Designing a minibinder against a DUF1905 domain-containing protein

The target is a DUF1905 domain-containing protein from Bacillota.

Target sequence: MTDALAEHDLAFQTQPALNPKTYTFDAKIHESHVGKGGAYVIFPYDVRQEFDKGRVKVDATFDGEPYAGSIVNMGEKNADGSICYILGMLKSIRTKLNKTIDDTVHVTVQERQ

Starting binder sequence: PSEEEFYDLLRVLVFLARNFGYDEEEVAEAAAEALRRHGFDILRLTADELEEALRPVVGDDEDAIYSAIFFFEQIRQELQQQ

Predicted complex (target, then binder):
């Protein structure tokens, strides 16, 4: 009985209201700790404060190239002591942009479902 | 290639365990056990299965779980693009 209600609740789950704000910033491309080909940029805003959660699914652009990804807390701090939030950047995107680690990229971010 | 990605996942999970203050060996063992059930094929392990495997070690620490899932998915995405 409760299992059937839980299944129904999942089927009728409404999507939470998204943060409509678009975030725009320039960022350096960092090498990911996974190594081979992984990269990220630092998201320079307090994700908990901006979104009231610790992981945010986003539609991003890197120099206008679209990417659907997520922003997470890496467990490290920025130089100013704030939580370091990161957004992944695929090797395929870096290749399209002819950019590499330590280059700067223009980033836009908007929350997605 | 799948063996290399398995070690990449373990390496990043050990790094995250250190960052978040969890026992590195327990985290590595939990992830390895979950992957063993799939023949160490990282593409067969789901994010939900990884989360379930890590929960006994990290509990309800959402930041640690979501960071682990983030890097897990990054490894999978890079592998699938090769």

Every structure here is computed, and every verdict on binding is a prediction drawn from those modelled interfaces, not a measurement.

1. Are p.Tyr66Asp and p.Ser67Ala together likely to harm binding? No, they are likely beneficial, and the variant becomes the running best. In the binder's fourth helix, Asp66 lies against target Arg55 as the tyrosine did, now offering a complementary negative charge. Ala67 gives up serine's hydrogen bond to the backbone of target Asn73 and only grazes that region. The bond seems dispensable, although neither edit can claim the gain alone.

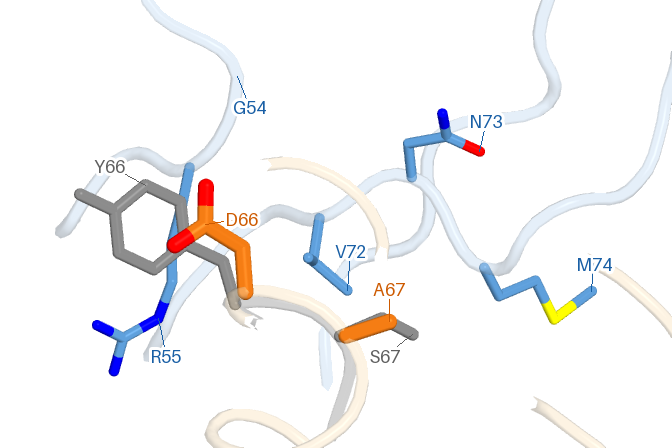
Edits p.Tyr66Asp and p.Ser67Ala near target Arg55, Val72, Asn73 and Met74, with old side chains in gray, new ones in orange and target residues in blue. Here and below, any dashes link polar atoms that lie close in one sampled model; the discussion ignores those that don't recur across predictions.

2. Is the predicted effect of p.Ile69Leu with p.Phe71Gln on affinity positive, negative or null? Strongly negative, so the running best stands. Both sit in the fourth helix, where Ile69 only brushes target Arg55 and Leu69 makes no lasting contact. Phe71 rests on target Val34 and Ile86, whereas Gln71 meets target Met74, and the binder changes position. Taking an aromatic ring off a hydrophobic patch is a plausible cause, but the pair cannot establish it.

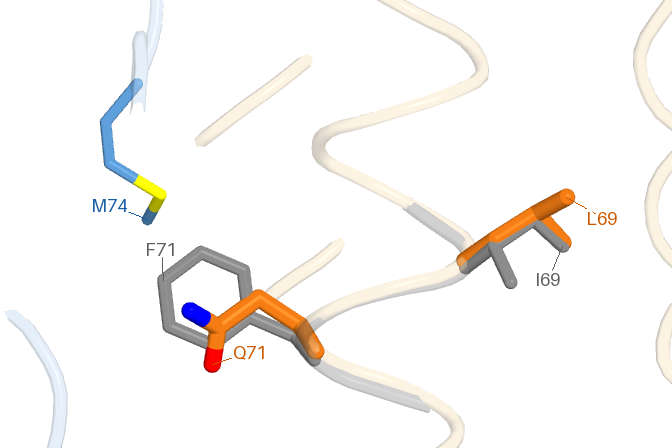
Edits p.Ile69Leu and p.Phe71Gln with target Met74, the old binder superimposed on the new pose.

3. Is binding enhanced by p.Phe15Tyr with p.Phe70Thr? Yes, it is predicted to be, and both edits are carried forward. In the first helix, Tyr15 keeps the ring's contact with target His33 and Glu76 and adds hydrogen bonds to them. Phe70 spreads over target Ser70, Val72 and Ile86; the smaller Thr70 keeps Val72 and hydrogen-bonds to target Arg55. Each edit brings a hydroxyl to polar partners, and either or both may account for the improvement.

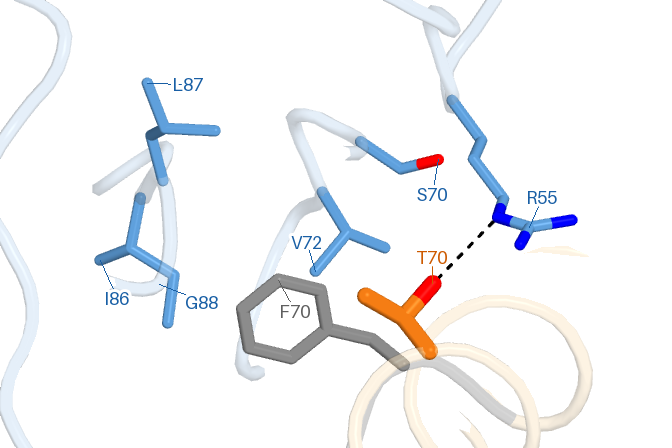
Edit p.Phe70Thr among target Arg55, Ser70, Val72 and Ile86.

4. Are p.Tyr15Arg and p.Thr70Phe likely to be harmful? Yes, very harmful, and neither is kept. Arg15 touches target His33 and Val34 and bonds to the His33 backbone, but loses tyrosine's hold on target Glu76. Phe70 recovers its contacts with target Ser70 and Ile86 at the price of the hydrogen bond to target Arg55. Together with round 3, this suggests that the hydroxyl-bearing pair suits the surface better.

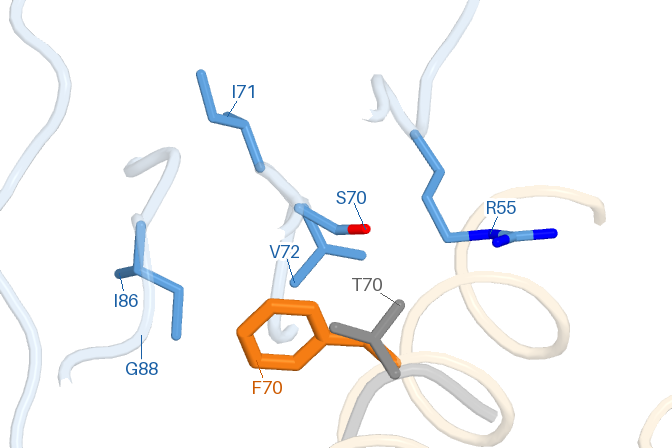
Edit p.Thr70Phe beside target Arg55, Ser70, Val72 and Ile86.

5. What is the computed effect of p.Ala67Phe with p.Glu73Asp on affinity? Negative, by a wide margin, and the pair is dropped. Asp73, in the fourth helix, retains glutamate's salt bridge to target Arg55 despite its shorter reach. Phe67 presses against target Met74, while binder Leu16 and Phe71 lose their contacts with that methionine. The new ring may be crowding out neighbours that fit better.

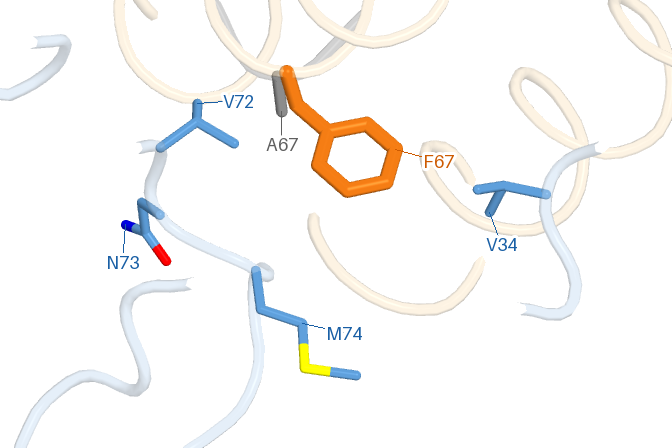
Edit p.Ala67Phe near target Val34, Val72, Asn73 and Met74.

6. Do p.Glu78Tyr and p.Gln81Ile enhance binding? No, predicted binding is greatly diminished, and the running best is unchanged. Near the end of the fourth helix, Glu78 and Gln81 both lean on target Leu90, and Glu78 hydrogen-bonds to the backbone of target Lys91. The variant cannot be placed reliably on the target, so its contacts are unknown. Losing the carboxylate, a good acceptor for a backbone amide, is one possible explanation.

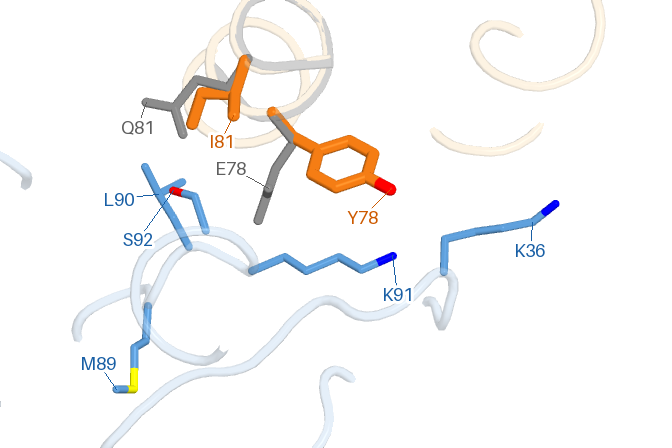
Edits p.Glu78Tyr and p.Gln81Ile near target Leu90, Lys91 and Ser92, the variant superimposed on the earlier design's pose.

7. Should we expect p.Leu16Phe with p.Ile69Leu to harm binding? Yes, severely, so both are discarded. Leu16, in the first helix, nestles against target Met74, but the larger Phe16 hardly reaches it. Leu69 again loses isoleucine's faint contact with target Arg55. A rigid, flat ring may fit beside the methionine less well than a branched aliphatic chain, even though both are hydrophobic.

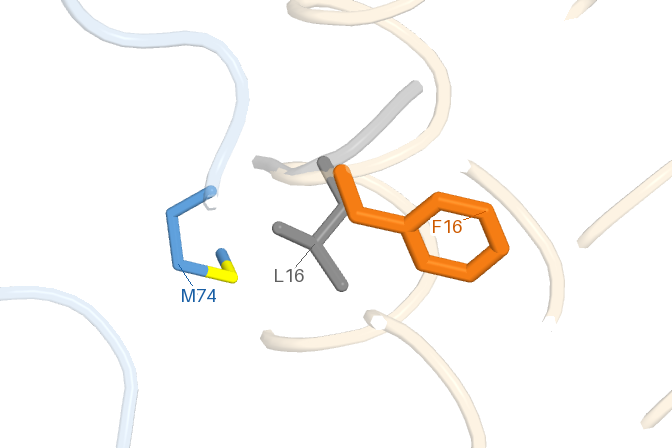
Edit p.Leu16Phe next to target Met74.

8. Do p.Arg11Lys and p.Glu78His have a positive, negative or null effect on modelled affinity? A large negative one, and they go no further. Lys11, in the first helix, skims target Val34 just as arginine does. His78, however, keeps neither glutamate's contact with target Leu90 nor its bond to the backbone of target Lys91. As in round 6, suspicion falls on the loss of Glu78, though again it is not changed alone.

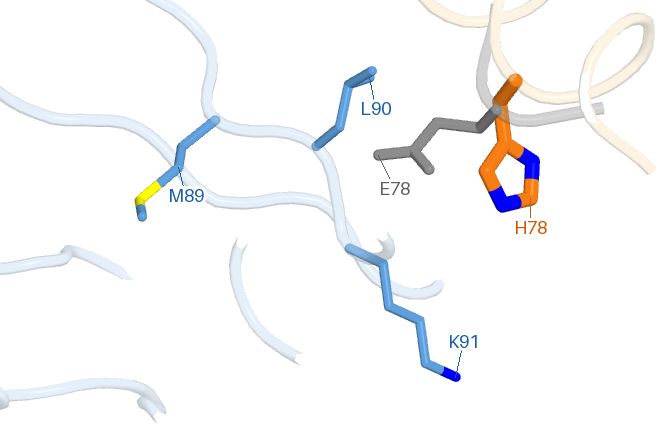
Edit p.Glu78His beside target Met89, Leu90 and Lys91.

9. Is binding enhanced by the p.Val12Ala variant? Yes, the prediction improves, and this is the new running best. Ala12, in the first helix, still touches target Val34, and binder Tyr15 now reaches that valine too. Farther away, binder Gln77 gains a hydrogen bond to the backbone of target Ala68. This single edit earns the credit, perhaps because a smaller side chain lets the helix settle more snugly around the target loop.

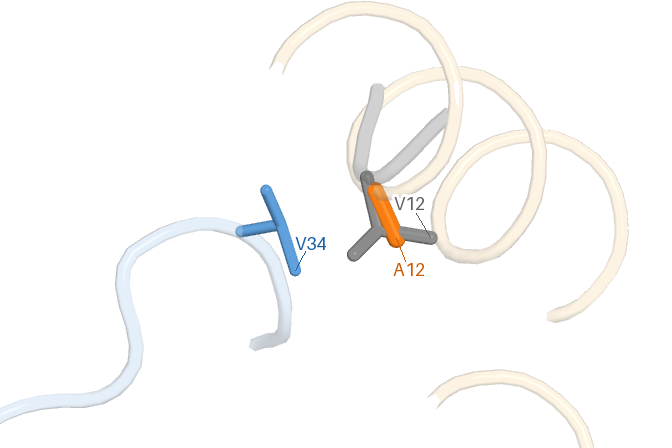
Edit p.Val12Ala against target Val34.

10. Are p.Asp48Glu and p.Ile69Leu likely to hurt binding? No, they are likely neutral, and the running best stays. Binder position 48, in the third helix, has no stable contact with the target as either acid, and position 69 only grazes target Arg55 as either isomer. Leu69 is tolerated here, which hints that its partner edits mattered more in rounds 2 and 7.

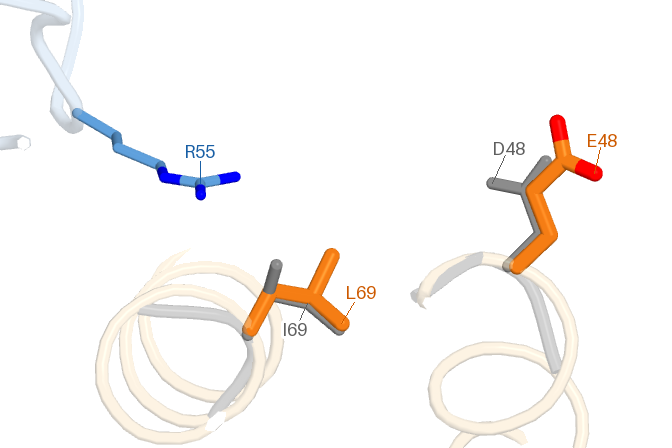
Edits p.Asp48Glu and p.Ile69Leu, with target Arg55.

11. Which way do p.Asp66Tyr and p.Thr70Ala move predicted affinity? Downward, so neither is adopted. Tyr66 covers target Gly54 as well as Arg55, but lacks aspartate's charge. Ala70 still touches target Val72, yet cannot make threonine's hydrogen bond to target Arg55. Both edits remove a polar partner from around that arginine, and the extra packing apparently does not compensate.

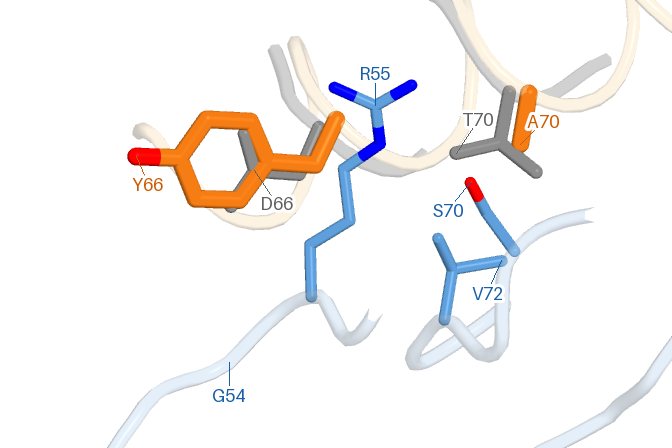
Edits p.Asp66Tyr and p.Thr70Ala near target Gly54, Arg55, Ser70 and Val72.

12. Does p.Phe71Gln on its own enhance binding? No, computed binding is sharply diminished, and Phe71 stays. The ring sits among target Val34, Met74 and Ile86, whereas glutamine only hydrogen-bonds to the Met74 backbone. The binder moves, with its Ala12 leaving target Val34 and its Tyr15 leaving target His33. In this design, the ring appears to help hold the binder in register.

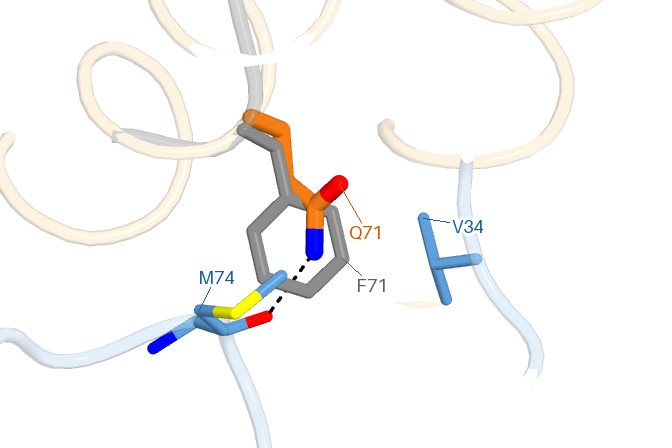
Edit p.Phe71Gln with target Val34 and Met74, the old binder superimposed on the new pose.

13. Is the combination of p.Tyr15Val and p.Thr70Pro likely to be harmful? Yes, very much so, and it is set aside. No trustworthy model of the complex emerges. Valine lacks the length and hydroxyl with which Tyr15 engages target His33 and Glu76. Proline cannot supply threonine's bond to target Arg55, and it tends to disrupt a helix. Either could be responsible.

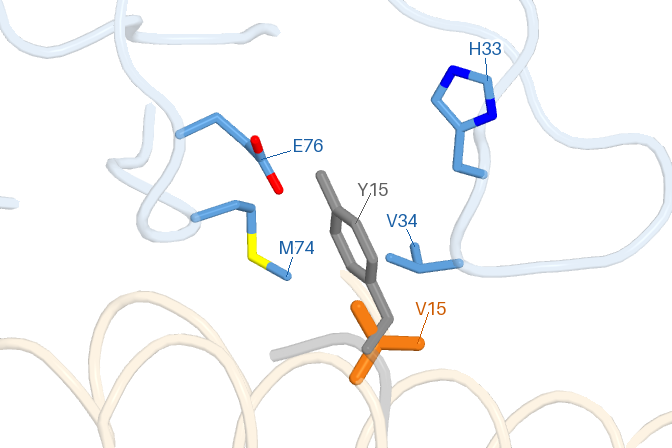
Edit p.Tyr15Val among target His33, Val34, Met74 and Glu76.

14. Is the expected effect of p.Tyr22His with p.Gln81Ala positive, negative or null? Positive, and both join the running best. Binder position 22 lies in a loop and has no persistent target contact before or after. Gln81 rests against target Leu90, while Ala81 merely brushes target Ser92. The contacts do not explain the gain, but they suggest that glutamine's packing is expendable.

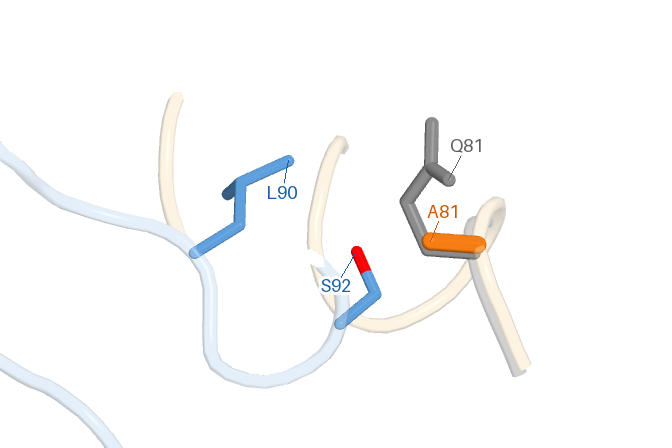
Edit p.Gln81Ala near target Leu90 and Ser92.

15. Is binding enhanced by p.Glu5Asp with p.Phe71Gln? No, the prediction is essentially unaltered, and the running best is retained. Position 5, in the first helix, has no lasting target contact either way. Gln71 loses the ring's contacts with target Val34 and Ile86 but keeps target Met74, which binder Ala67 now also meets. Unlike in rounds 2 and 12, the binder holds its position. The cost of losing Phe71 thus seems to depend on the rest of the sequence, for reasons the contacts leave unclear.

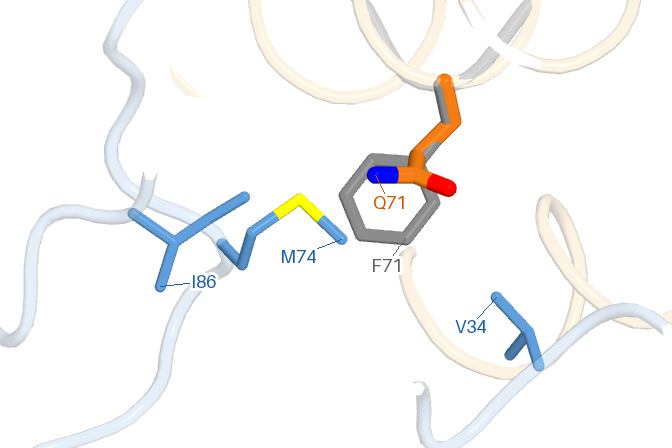
Edit p.Phe71Gln among target Val34, Met74 and Ile86.

16. Are p.Ala47Asp and p.Gln74Ile likely to damage binding? No, they are likely beneficial, and both are carried forward. Position 47, in the third helix, makes no regular contact with the target as either residue. In the fourth helix, Gln74 bonds to the backbone of target Ala39 and lies against target Gly88, whereas Ile74 lightly touches target Tyr67, Gly88 and Leu90. Next door, binder Glu73 gains a hydrogen bond to target Ser70 and a salt bridge to target Arg112, so the benefit may be indirect.

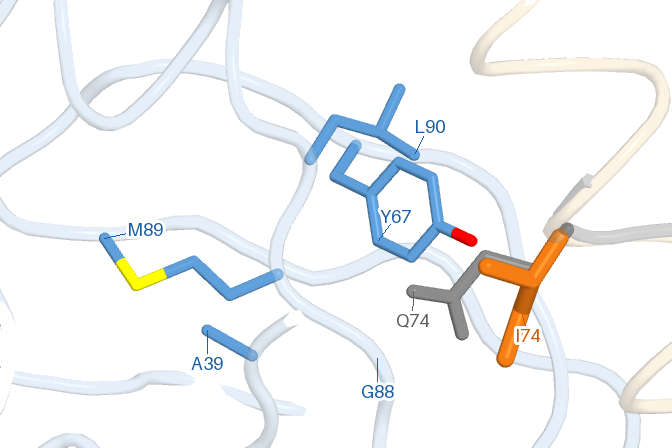
Edit p.Gln74Ile near target Ala39, Tyr67, Gly88 and Leu90.

17. Is the predicted effect of p.Leu16Arg positive, negative or null? Heavily negative, and leucine is kept. Leu16 lies against target Met74, while the arginine variant has no dependable placement on the target. A long, charged side chain probably suits this hydrophobic contact poorly. Taken with round 7, the result suggests that both shape and chemistry matter here.

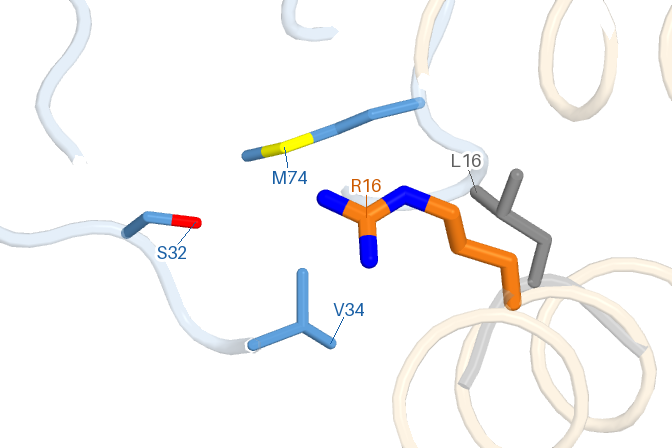
Edit p.Leu16Arg near target Ser32, Val34 and Met74, the variant superimposed on the earlier design's pose.

The best design overall is the one from round 16, carrying p.Val12Ala, p.Phe15Tyr, p.Tyr22His, p.Ala47Asp, p.Tyr66Asp, p.Ser67Ala, p.Phe70Thr, p.Gln74Ile and p.Gln81Ala. It is predicted to bind far better than the starting binder, and its interface is modelled with confidence.

Final binder sequence: PSEEEFYDLLRALVYLARNFGHDEEEVAEAAAEALRRHGFDILRLTDDELEEALRPVVGDDEDAIDAAITFFEIIRQELQAQ

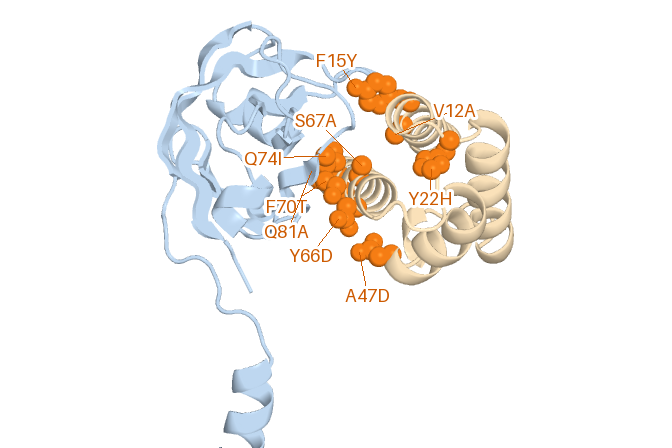
The whole final complex, with the target in pale blue, the binder in pale orange and side chains that differ from the start as orange spheres.

What, then, does this target want from a binder? Around its Val34, Met74 and Ile86, the predictions favor well-fitted hydrophobic side chains from the first and fourth helices: a small Ala12, an aliphatic Leu16 and an aromatic Phe71, although one design tolerates glutamine there. Alongside them, binder Tyr15 offers a ring and a hydroxyl to target His33 and Glu76, while binder Asn19 and Phe20 hold the stretch around target Met74.

Facing the target's arginines, the predictions favor acids and hydroxyls: Asp66, Thr70 and Glu73 at target Arg55, with Glu73 also reaching target Arg112 and Asp63 pairing with target Arg48. Farther along, binder Gln77 bonds to target Tyr67, and binder Glu78 to the backbone of target Lys91.

The predictions disfavor arginine at binder position 16. With less certainty, because these edits come in pairs, they also disfavor phenylalanine at 16 or 67 and replacing Tyr15, Thr70 or Glu78.